A nanobody and its mutants against a bacterial XRE family transcriptional regulator

The starting design is a nanobody that sits across a helix, an adjoining loop and nearby strands of a bacterial XRE family transcriptional regulator. All structures and binding outcomes here are computed predictions, not measurements.

Target: MAVTYNRDQIRAALAITDPAVSSFLDLQTGNVVSITEGDQSPANQELSVLIMKSYGDRFRYIPGGNPAADDAAVSAWLENEGLT

Starting nanobody: EVQLVESGGRLVRTGGSLRLSCAASGRTSSIVIVGWFRQAPGKEREVVAAIHLEGRLKWHADFVKGRFTISRDNAKNTVYLQMNSLKPEDTAVYYCAATRSGVGSSSEYAYWGQGTQVTVSS

This is the structural model for those sequences.
């Protein structure tokens, strides 16, 4: 069974310019999750631990800084990560 | 192939501070997570802290929270471990290691440095 990746969420993550936000594709769900540096909430801390403990097998980092990201940018990122 | 070289280990007094460095070279674009481990004589190697290089996501083991801080420089090829309020039980060889996986056990790390000795005297 193949997980369908949420391309709109990936595109939005590629477009994030806030340097405190780090985004990851969750390969189990196909959805993007994000962590904000300095957020002390239990939910942010628990997610941070999960990503660090399961990275590579479950999560892939999505770089930000491309506010003009489009569908071609999503395809390029997926290809570069070997997720196509 | 990635080479990791630790430095900065030395003798310090209880309550003292020390900063360890891990310099990475070679195919560093393949490194995702850098972790610091330590091994005291007769004990198993244990993870101390880890950092996701691109996402700047940091993790610290509970036994060092508030005392040790992992960080990286702006050039991204050097990772640091700032060690404060040192105790004799922190005496160990400290290793940096790199992986594309999670921070788990030492078995998940593909690249290892040679280690740097930290000794904390009473």
């Amino acid at each position: 069974m193949a997980v369908t990746y949420n391309r709109d969420q990936i595109r939005a993550a590629l477009a994030i310019t806030d340097p405190a936000v780090s985004s990851f594709l969750d390969l189990q769900t196909g959805n993007v999750v994000s962590i904000t540096e300095g957020d002390q909430s239990p939910a942010n801390q628990e997610l941070s631990v999960l990503i660090m403990k399961s990275y590579g097998d479950r999560f892939r980092y999505i770089p930000g800084g491309n506010p003009a990201a489009d569908d071609a940018a999503v395809s390029a990122w997926l290809e570069n990560e070997g997720l196509t | 192939e990635v080479q990791l070289v630790e430095s900065g280990g030395r003798l310090v007094r209880t309550g003292g501070s020390l900063r360890l460095s891990c310099a990475a070279s070679g195919r560093t674009s393949s490194i995702v997570i850098v972790g610091w481990f330590r091994q005291a004589p007769g004990k198993e190697r244990e993870v101390v802290a880890a950092i996701h290089l691109e996402g700047r996501l940091k993790w610290h083991a509970d036994f060092v929270k508030g005392r040790f801080t992992i960080s990286r420089d702006n050039a991204k090829n050097t990772v640091y471990l700032q060690m404060n309020s040192l105790k004799p039980e922190d005496t160990a060889v400290y290793y940096c290691a790199a992986t594309r996986s999670g921070v788990g056990s030492s078995s998940e790390y593909a690249y290892w440095g040679q280690g740097t000795q930290v000794t904390v005297s009473s």

Numbering runs sequentially along each chain, without an antibody scheme. CDR2 supplies most of the interface: Leu57 fills a largely hydrophobic patch, His52 hydrogen-bonds to target Tyr55, and Arg56 forms a salt bridge with target Glu37. CDR1 leans on target Met52 and Tyr55, while CDR3 bonds to their backbone. Each mutant is compared with the parent, the best design so far, and every swap is on the nanobody.

Leu57Pro/Val103Phe changes the leucine lying against target Phe24, Ile35, Ser48, Ile51 and Met52, and a valine backbone-bonded to that methionine. The mutant is computed to be unfavorable. No reliable pose emerges, but proline probably cannot fill the leucine's space.

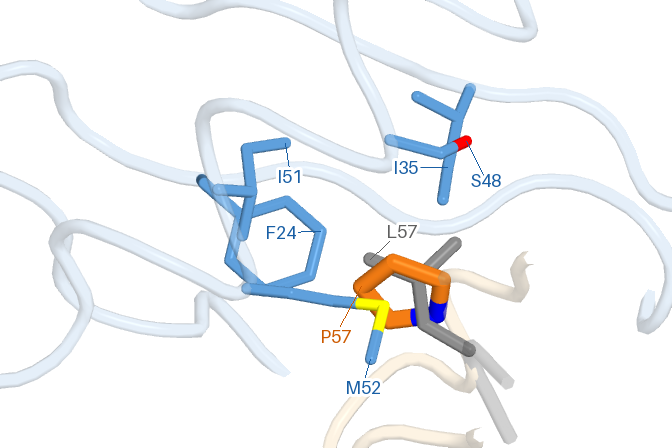
Leu57Pro near target Phe24, Ile35 and Met52, with the old side chain gray, the new one orange and target residues blue. Dashes in these pictures mark polar contacts in a single prediction; only those that persist from model to model count as bonds in the text.

Ile51Leu/Glu54Asp alters two CDR2 residues, one grazing target Met52 and the other resting on target Tyr61 with a backbone hydrogen bond. This pair is computed to be unfavorable. Its placement is uncertain, so contacts offer no explanation.

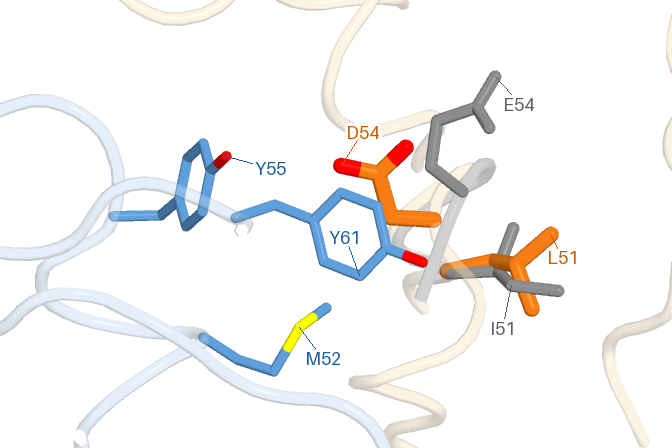
Ile51Leu/Glu54Asp laid onto the parent's pose, beside target Met52, Tyr55 and Tyr61.

In Gly55Ile/Arg100Leu, the CDR2 glycine has a backbone hydrogen bond to target Ser22, and the CDR3 arginine brushes target Tyr55. The swaps are computed to be unfavorable, with no dependable pose. Isoleucine may be too bulky beside the target's strands.

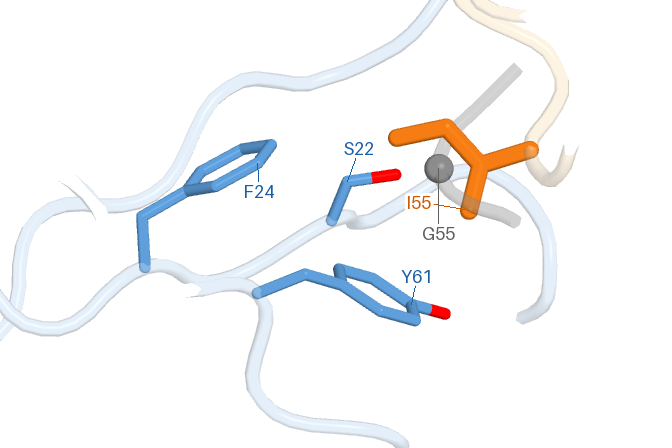
Gly55Ile beside target Ser22, Phe24 and Tyr61.

Gly55Ser/Trp59Asn changes the same glycine and a CDR2 tryptophan lying on target Met52 and Lys53. The result is computed to be neutral. Ser55 meets target Tyr61, while Asn59 hydrogen-bonds to target Ser48 and touches Val49 and Met52. The nanobody shifts and loses its CDR3 backbone bonds, which may cancel those gains.

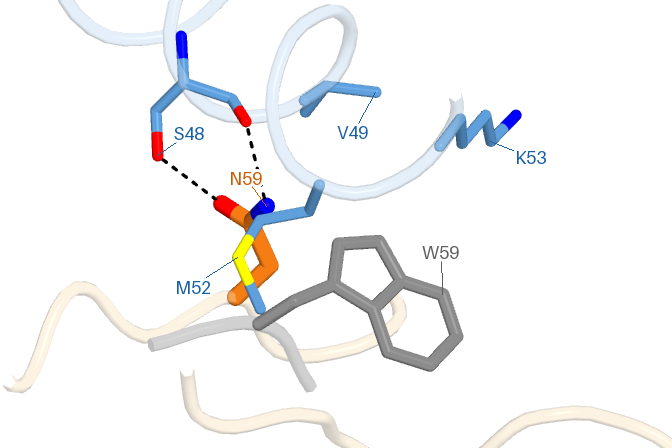
Trp59Asn beside target Ser48, Val49, Met52 and Lys53.

Gly55Ser/Ser101Gly pairs that glycine swap with one at a CDR3 serine that skims target Tyr55. It is computed to be favorable and becomes the parent. Ser55 keeps the bond to target Ser22 and adds contact with Tyr61, Gly101 stays marginal, and His52 leaves target Phe24. Either the added packing or a freer CDR3 backbone could be responsible.

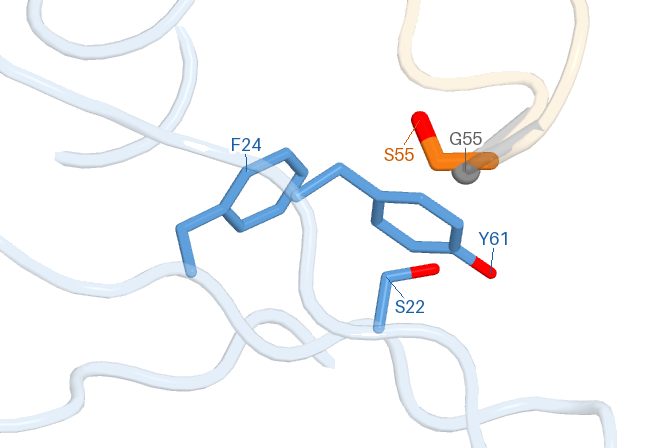
Gly55Ser with target Ser22, Phe24 and Tyr61.

Ser55Ile/Arg100Tyr replaces the new serine, against target Ser22 and Tyr61, and the peripheral arginine. The mutant is computed to be strongly unfavorable and cannot be placed reliably. Crowding at nanobody position 55 is again plausible, though the tyrosine may contribute.

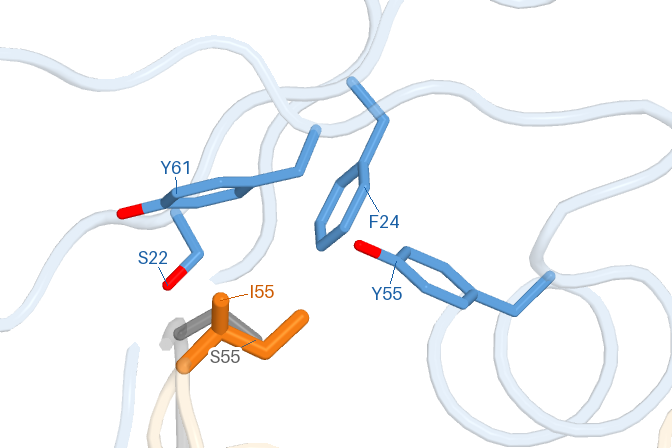
Ser55Ile among target Ser22, Phe24, Tyr55 and Tyr61.

His52Asn/Glu108Ser exchanges the histidine touching target Met52, Tyr55 and Tyr61, plus a CDR3 glutamate with no lasting contact. Together they are computed to be unfavorable. Asn52 lacks the hydrogen bond to target Tyr55, which Glu54 takes over, and neither residue now rests on target Tyr61. Thinner packing there may be the cost.

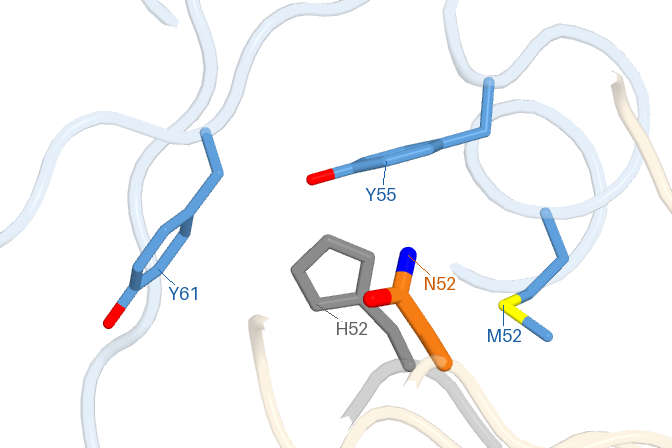
His52Asn beside target Met52, Tyr55 and Tyr61.

Leu57Val/Gly102Asp changes the leucine in the hydrophobic patch and the CDR3 glycine bonded to the backbone of target Tyr55. It is computed to be unfavorable, and its pose is unresolved. Valine may fall short of the patch, although the aspartate's effect cannot be separated.

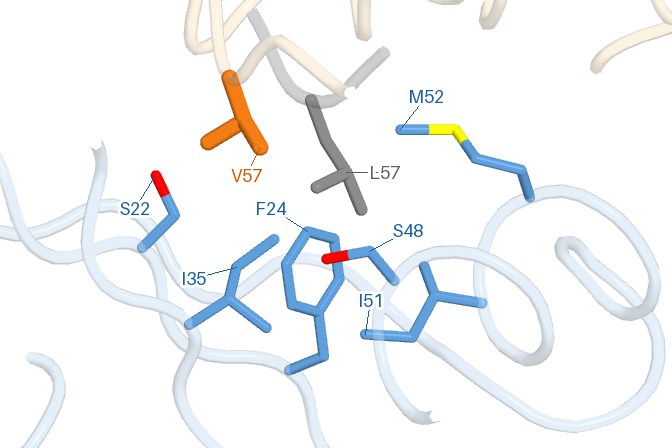
Leu57Val facing target Phe24, Ile35, Ile51 and Met52.

His52Asn/Val103Phe repeats the histidine swap and replaces the valine touching target Met52 and Lys53. The combination is computed to make little difference. Asn52 touches only target Tyr55, while Phe103 loses the backbone bond but reaches target Val49. Wider coverage of the helix may offset lost CDR2 packing.

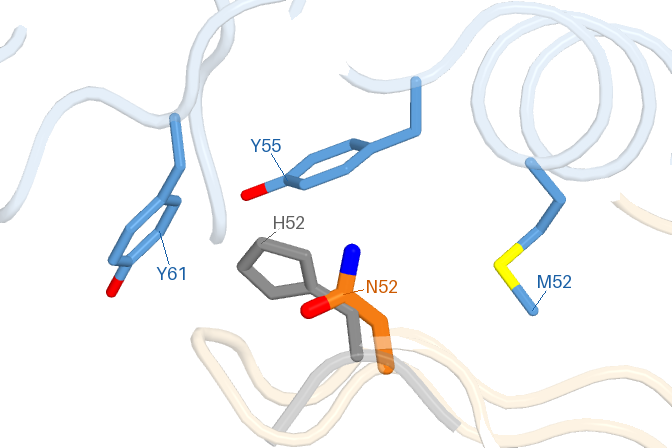
His52Asn with target Met52, Tyr55 and Tyr61.

His52Leu/Val103Phe alters the same two residues flanking target Met52. This too is computed to be neutral. Leu52 lies on target Phe24 and Tyr55, Phe103 again reaches target Val49, and Lys58 gains a salt bridge with target Glu37. These gains seem to balance losses that include packing by nanobody Ile33 and Trp59.

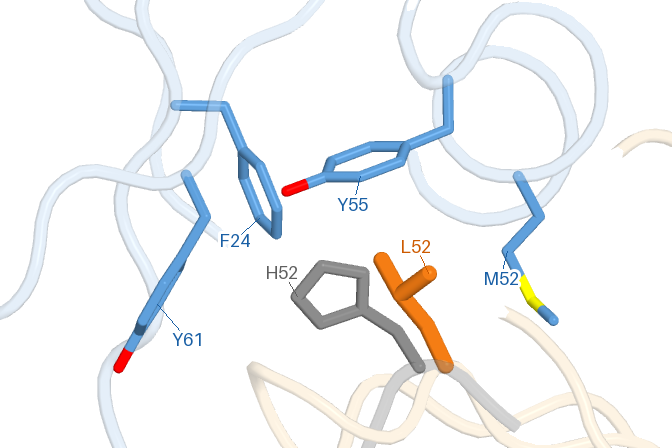
His52Leu among target Phe24, Met52, Tyr55 and Tyr61.

His52Asn/Glu54Ala changes two residues that both touch target Tyr61. The pair is computed to be strongly unfavorable, leaving no trustworthy pose. In the other histidine mutants Glu54 supplies the hydrogen bond to target Tyr55, so alanine probably removes that fallback.

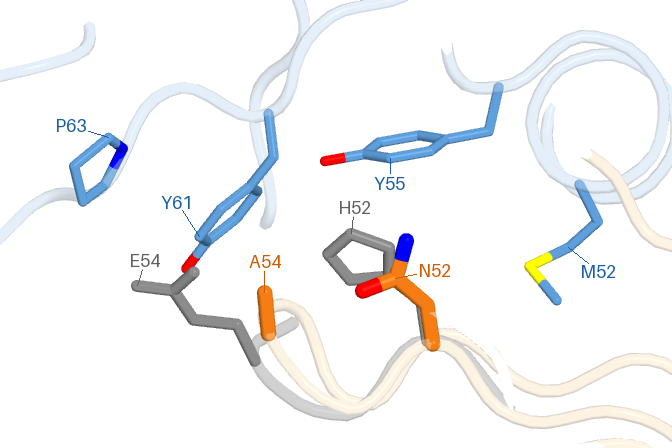
His52Asn/Glu54Ala near target Met52, Tyr55, Tyr61 and Pro63.

Gly102Lys/Gly104Glu gives side chains to two CDR3 glycines, the first backbone-bonded to target Tyr55 and the second without a regular partner. The mutant is computed to be favorable and is carried forward. Lys102 forms a salt bridge with target Asp57, and Glu104 forms one with target Lys53. Matching these charges apparently outweighs the loss of the CDR3 backbone bonds.

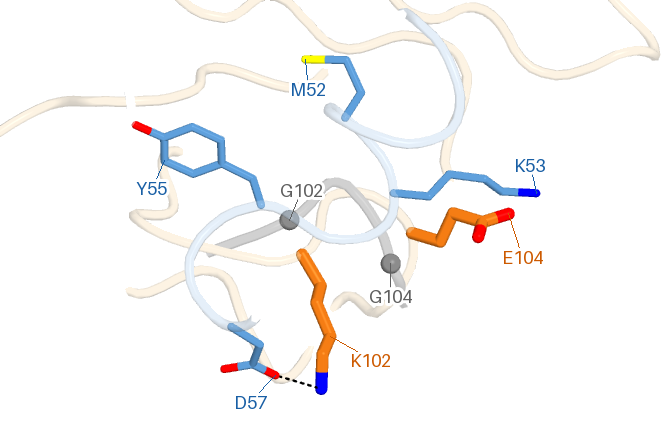
Gly102Lys/Gly104Glu beside target Met52, Lys53, Tyr55 and Asp57.

Leu57Ile/Val103Pro swaps the leucine in the patch and the valine on target Met52. The effect is computed to be strongly unfavorable. Ile57 loses only target Ser48, and Pro103 still touches the methionine, so contacts hardly explain so large a drop. Altered branching or proline's rigidity may matter.

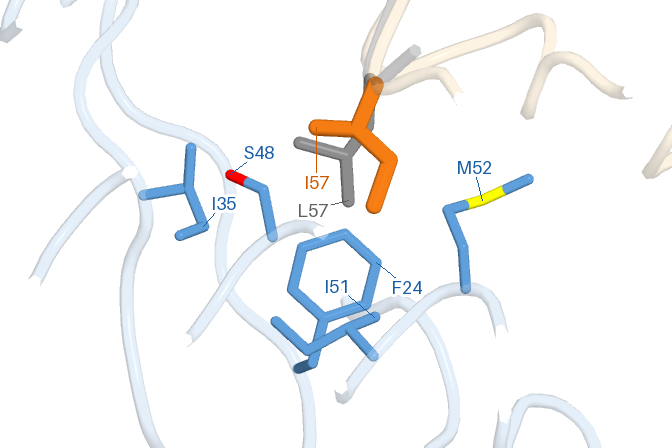
Leu57Ile facing target Phe24, Ile35, Ser48, Ile51 and Met52.

Arg100Tyr/Gly101Pro replaces two residues that graze target Tyr55, the arginine also brushing target Gly56. These swaps are computed to be strongly unfavorable. Neither new residue keeps a contact, and the cause may lie in the shape of CDR3.

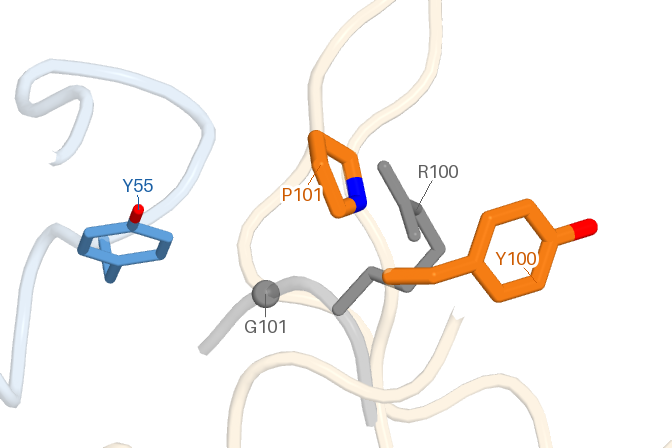
Arg100Tyr/Gly101Pro near target Tyr55.

Glu54Asp/Glu104Gly changes one glutamate resting on target Tyr61 and another paired with target Lys53. The mutant is computed to be unfavorable. Asp54 keeps its contact and adds a backbone bond, while Gly104 loses the salt bridge. That loss is a likely cause, though Asp54 also appears in an earlier unfavorable pair.

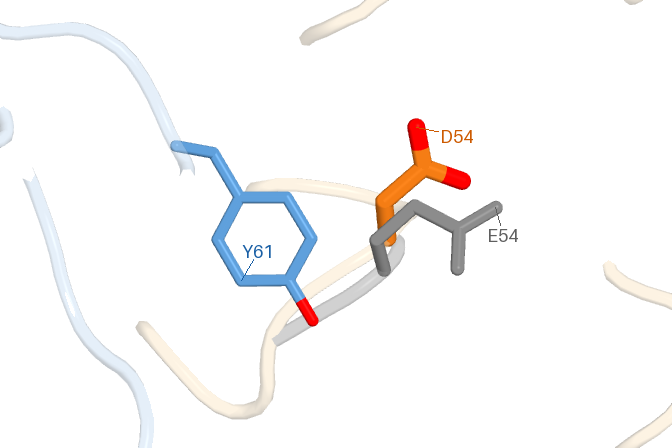
Glu54Asp beside target Tyr61.

Ile33Trp/Val103Leu enlarges a CDR1 residue on target Tyr55 and the valine on target Met52. It is computed to be strongly unfavorable, with no settled pose. There may be too little room for tryptophan.

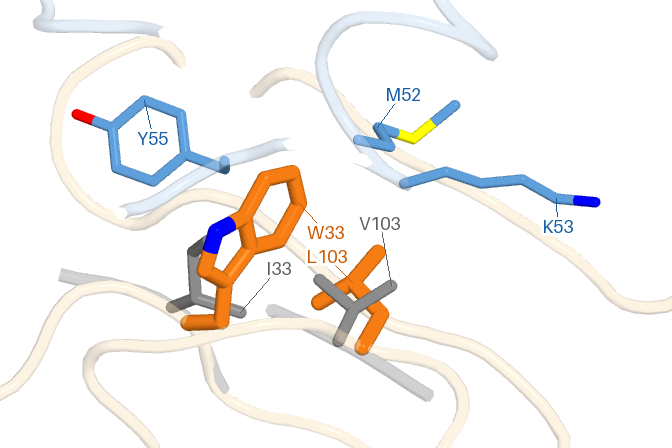
Ile33Trp/Val103Leu near target Met52, Lys53 and Tyr55.

Ser55Met/Val103Tyr enlarges the serine on target Tyr61 and the same valine. The outcome is computed to be strongly unfavorable. Placement is uncertain, but the result fits a size limit at nanobody position 55.

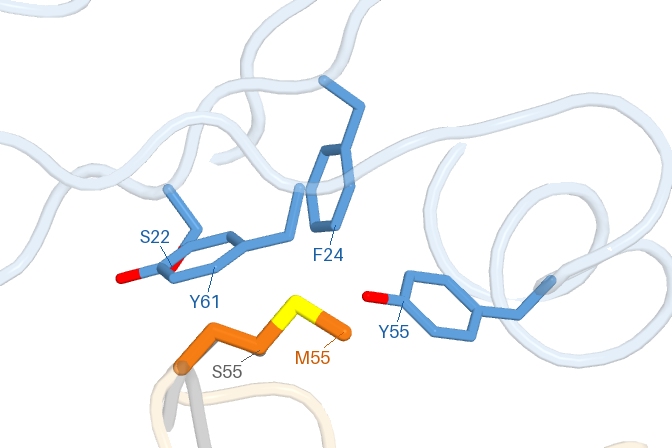
Ser55Met among target Ser22, Phe24, Tyr55 and Tyr61.

Glu54Leu/Val103Leu puts leucines at the positions touching target Tyr61 and Met52. The pair is computed to be strongly unfavorable. Both contacts persist, and backbone bonds form to target Tyr61 and Ser22, so the contacts leave this result unexplained.

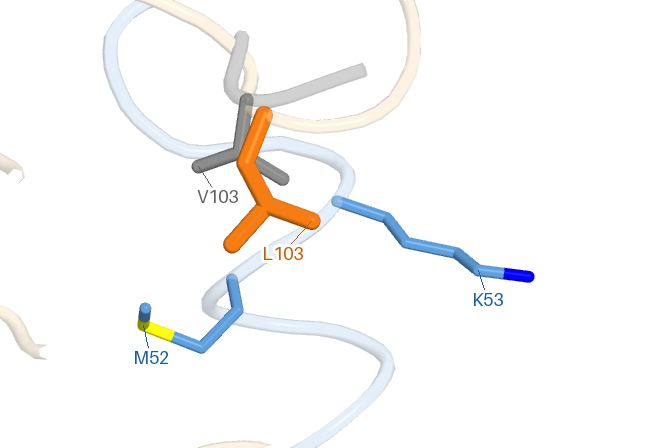
Val103Leu beside target Met52 and Lys53.

Trp59Tyr/Lys102Gly replaces the tryptophan on target Met52 and the lysine paired with target Asp57. The mutant is computed to be strongly favorable and becomes the parent. Tyr59 covers target Met52 and Lys53, while Gly102, Val103 and Ser55 regain backbone bonds to target Tyr55, Met52 and Ser22, respectively. The smaller ring, the flexible glycine or both may let the loops seat more closely.

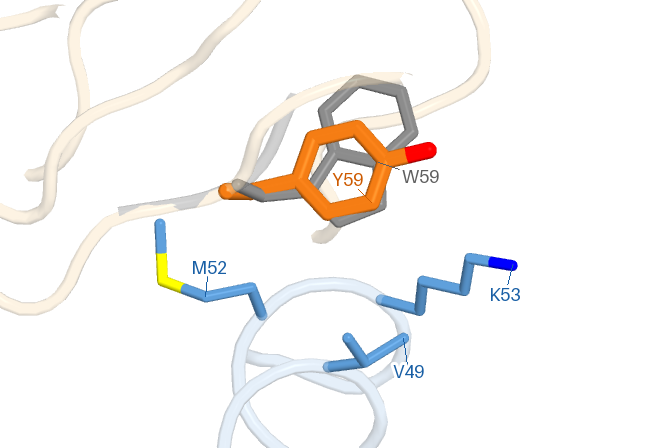
Trp59Tyr beside target Val49, Met52 and Lys53.

This last parent is the best design overall. It differs from the start by Gly55Ser/Trp59Tyr/Ser101Gly/Gly104Glu and is computed to be far more favorable, with a confidently modelled interface.

Final nanobody: EVQLVESGGRLVRTGGSLRLSCAASGRTSSIVIVGWFRQAPGKEREVVAAIHLESRLKYHADFVKGRFTISRDNAKNTVYLQMNSLKPEDTAVYYCAATRGGVESSSEYAYWGQGTQVTVSS

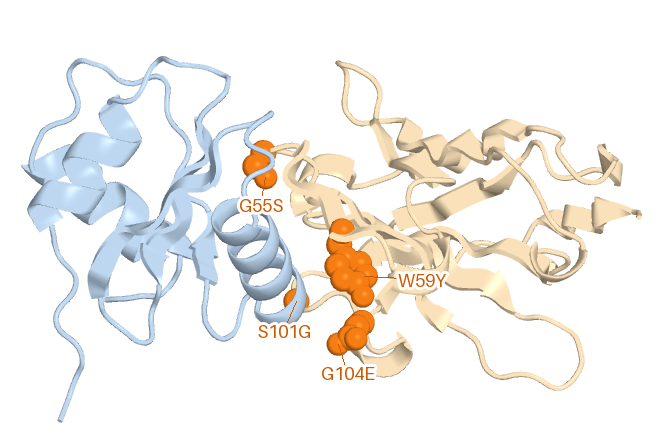
The final complex, with the target pale blue, the nanobody pale orange and side chains that differ from the start as orange spheres.

The predictions favor a binder that surrounds target Met52 and Tyr55. In CDR2, that means Leu57 in the hydrophobic patch, His52 bonded to target Tyr55, Glu54 and a small Ser55 against target Tyr61, Arg56 paired with target Glu37, and an aromatic Tyr59 on the helix. CDR1 adds the modest hydrophobic side chains of Val32 and Ile33. In CDR3, the favored arrangement has Gly102 and Val103 bonding to the target backbone and an acidic Glu104 facing target Lys53.

Since every swap is tested in a pair, the cautions are inferences. The predictions argue against replacing nanobody Leu57 or Glu54, adding bulk at positions 33 or 55, making Arg100 hydrophobic, and putting proline into the contacting loops.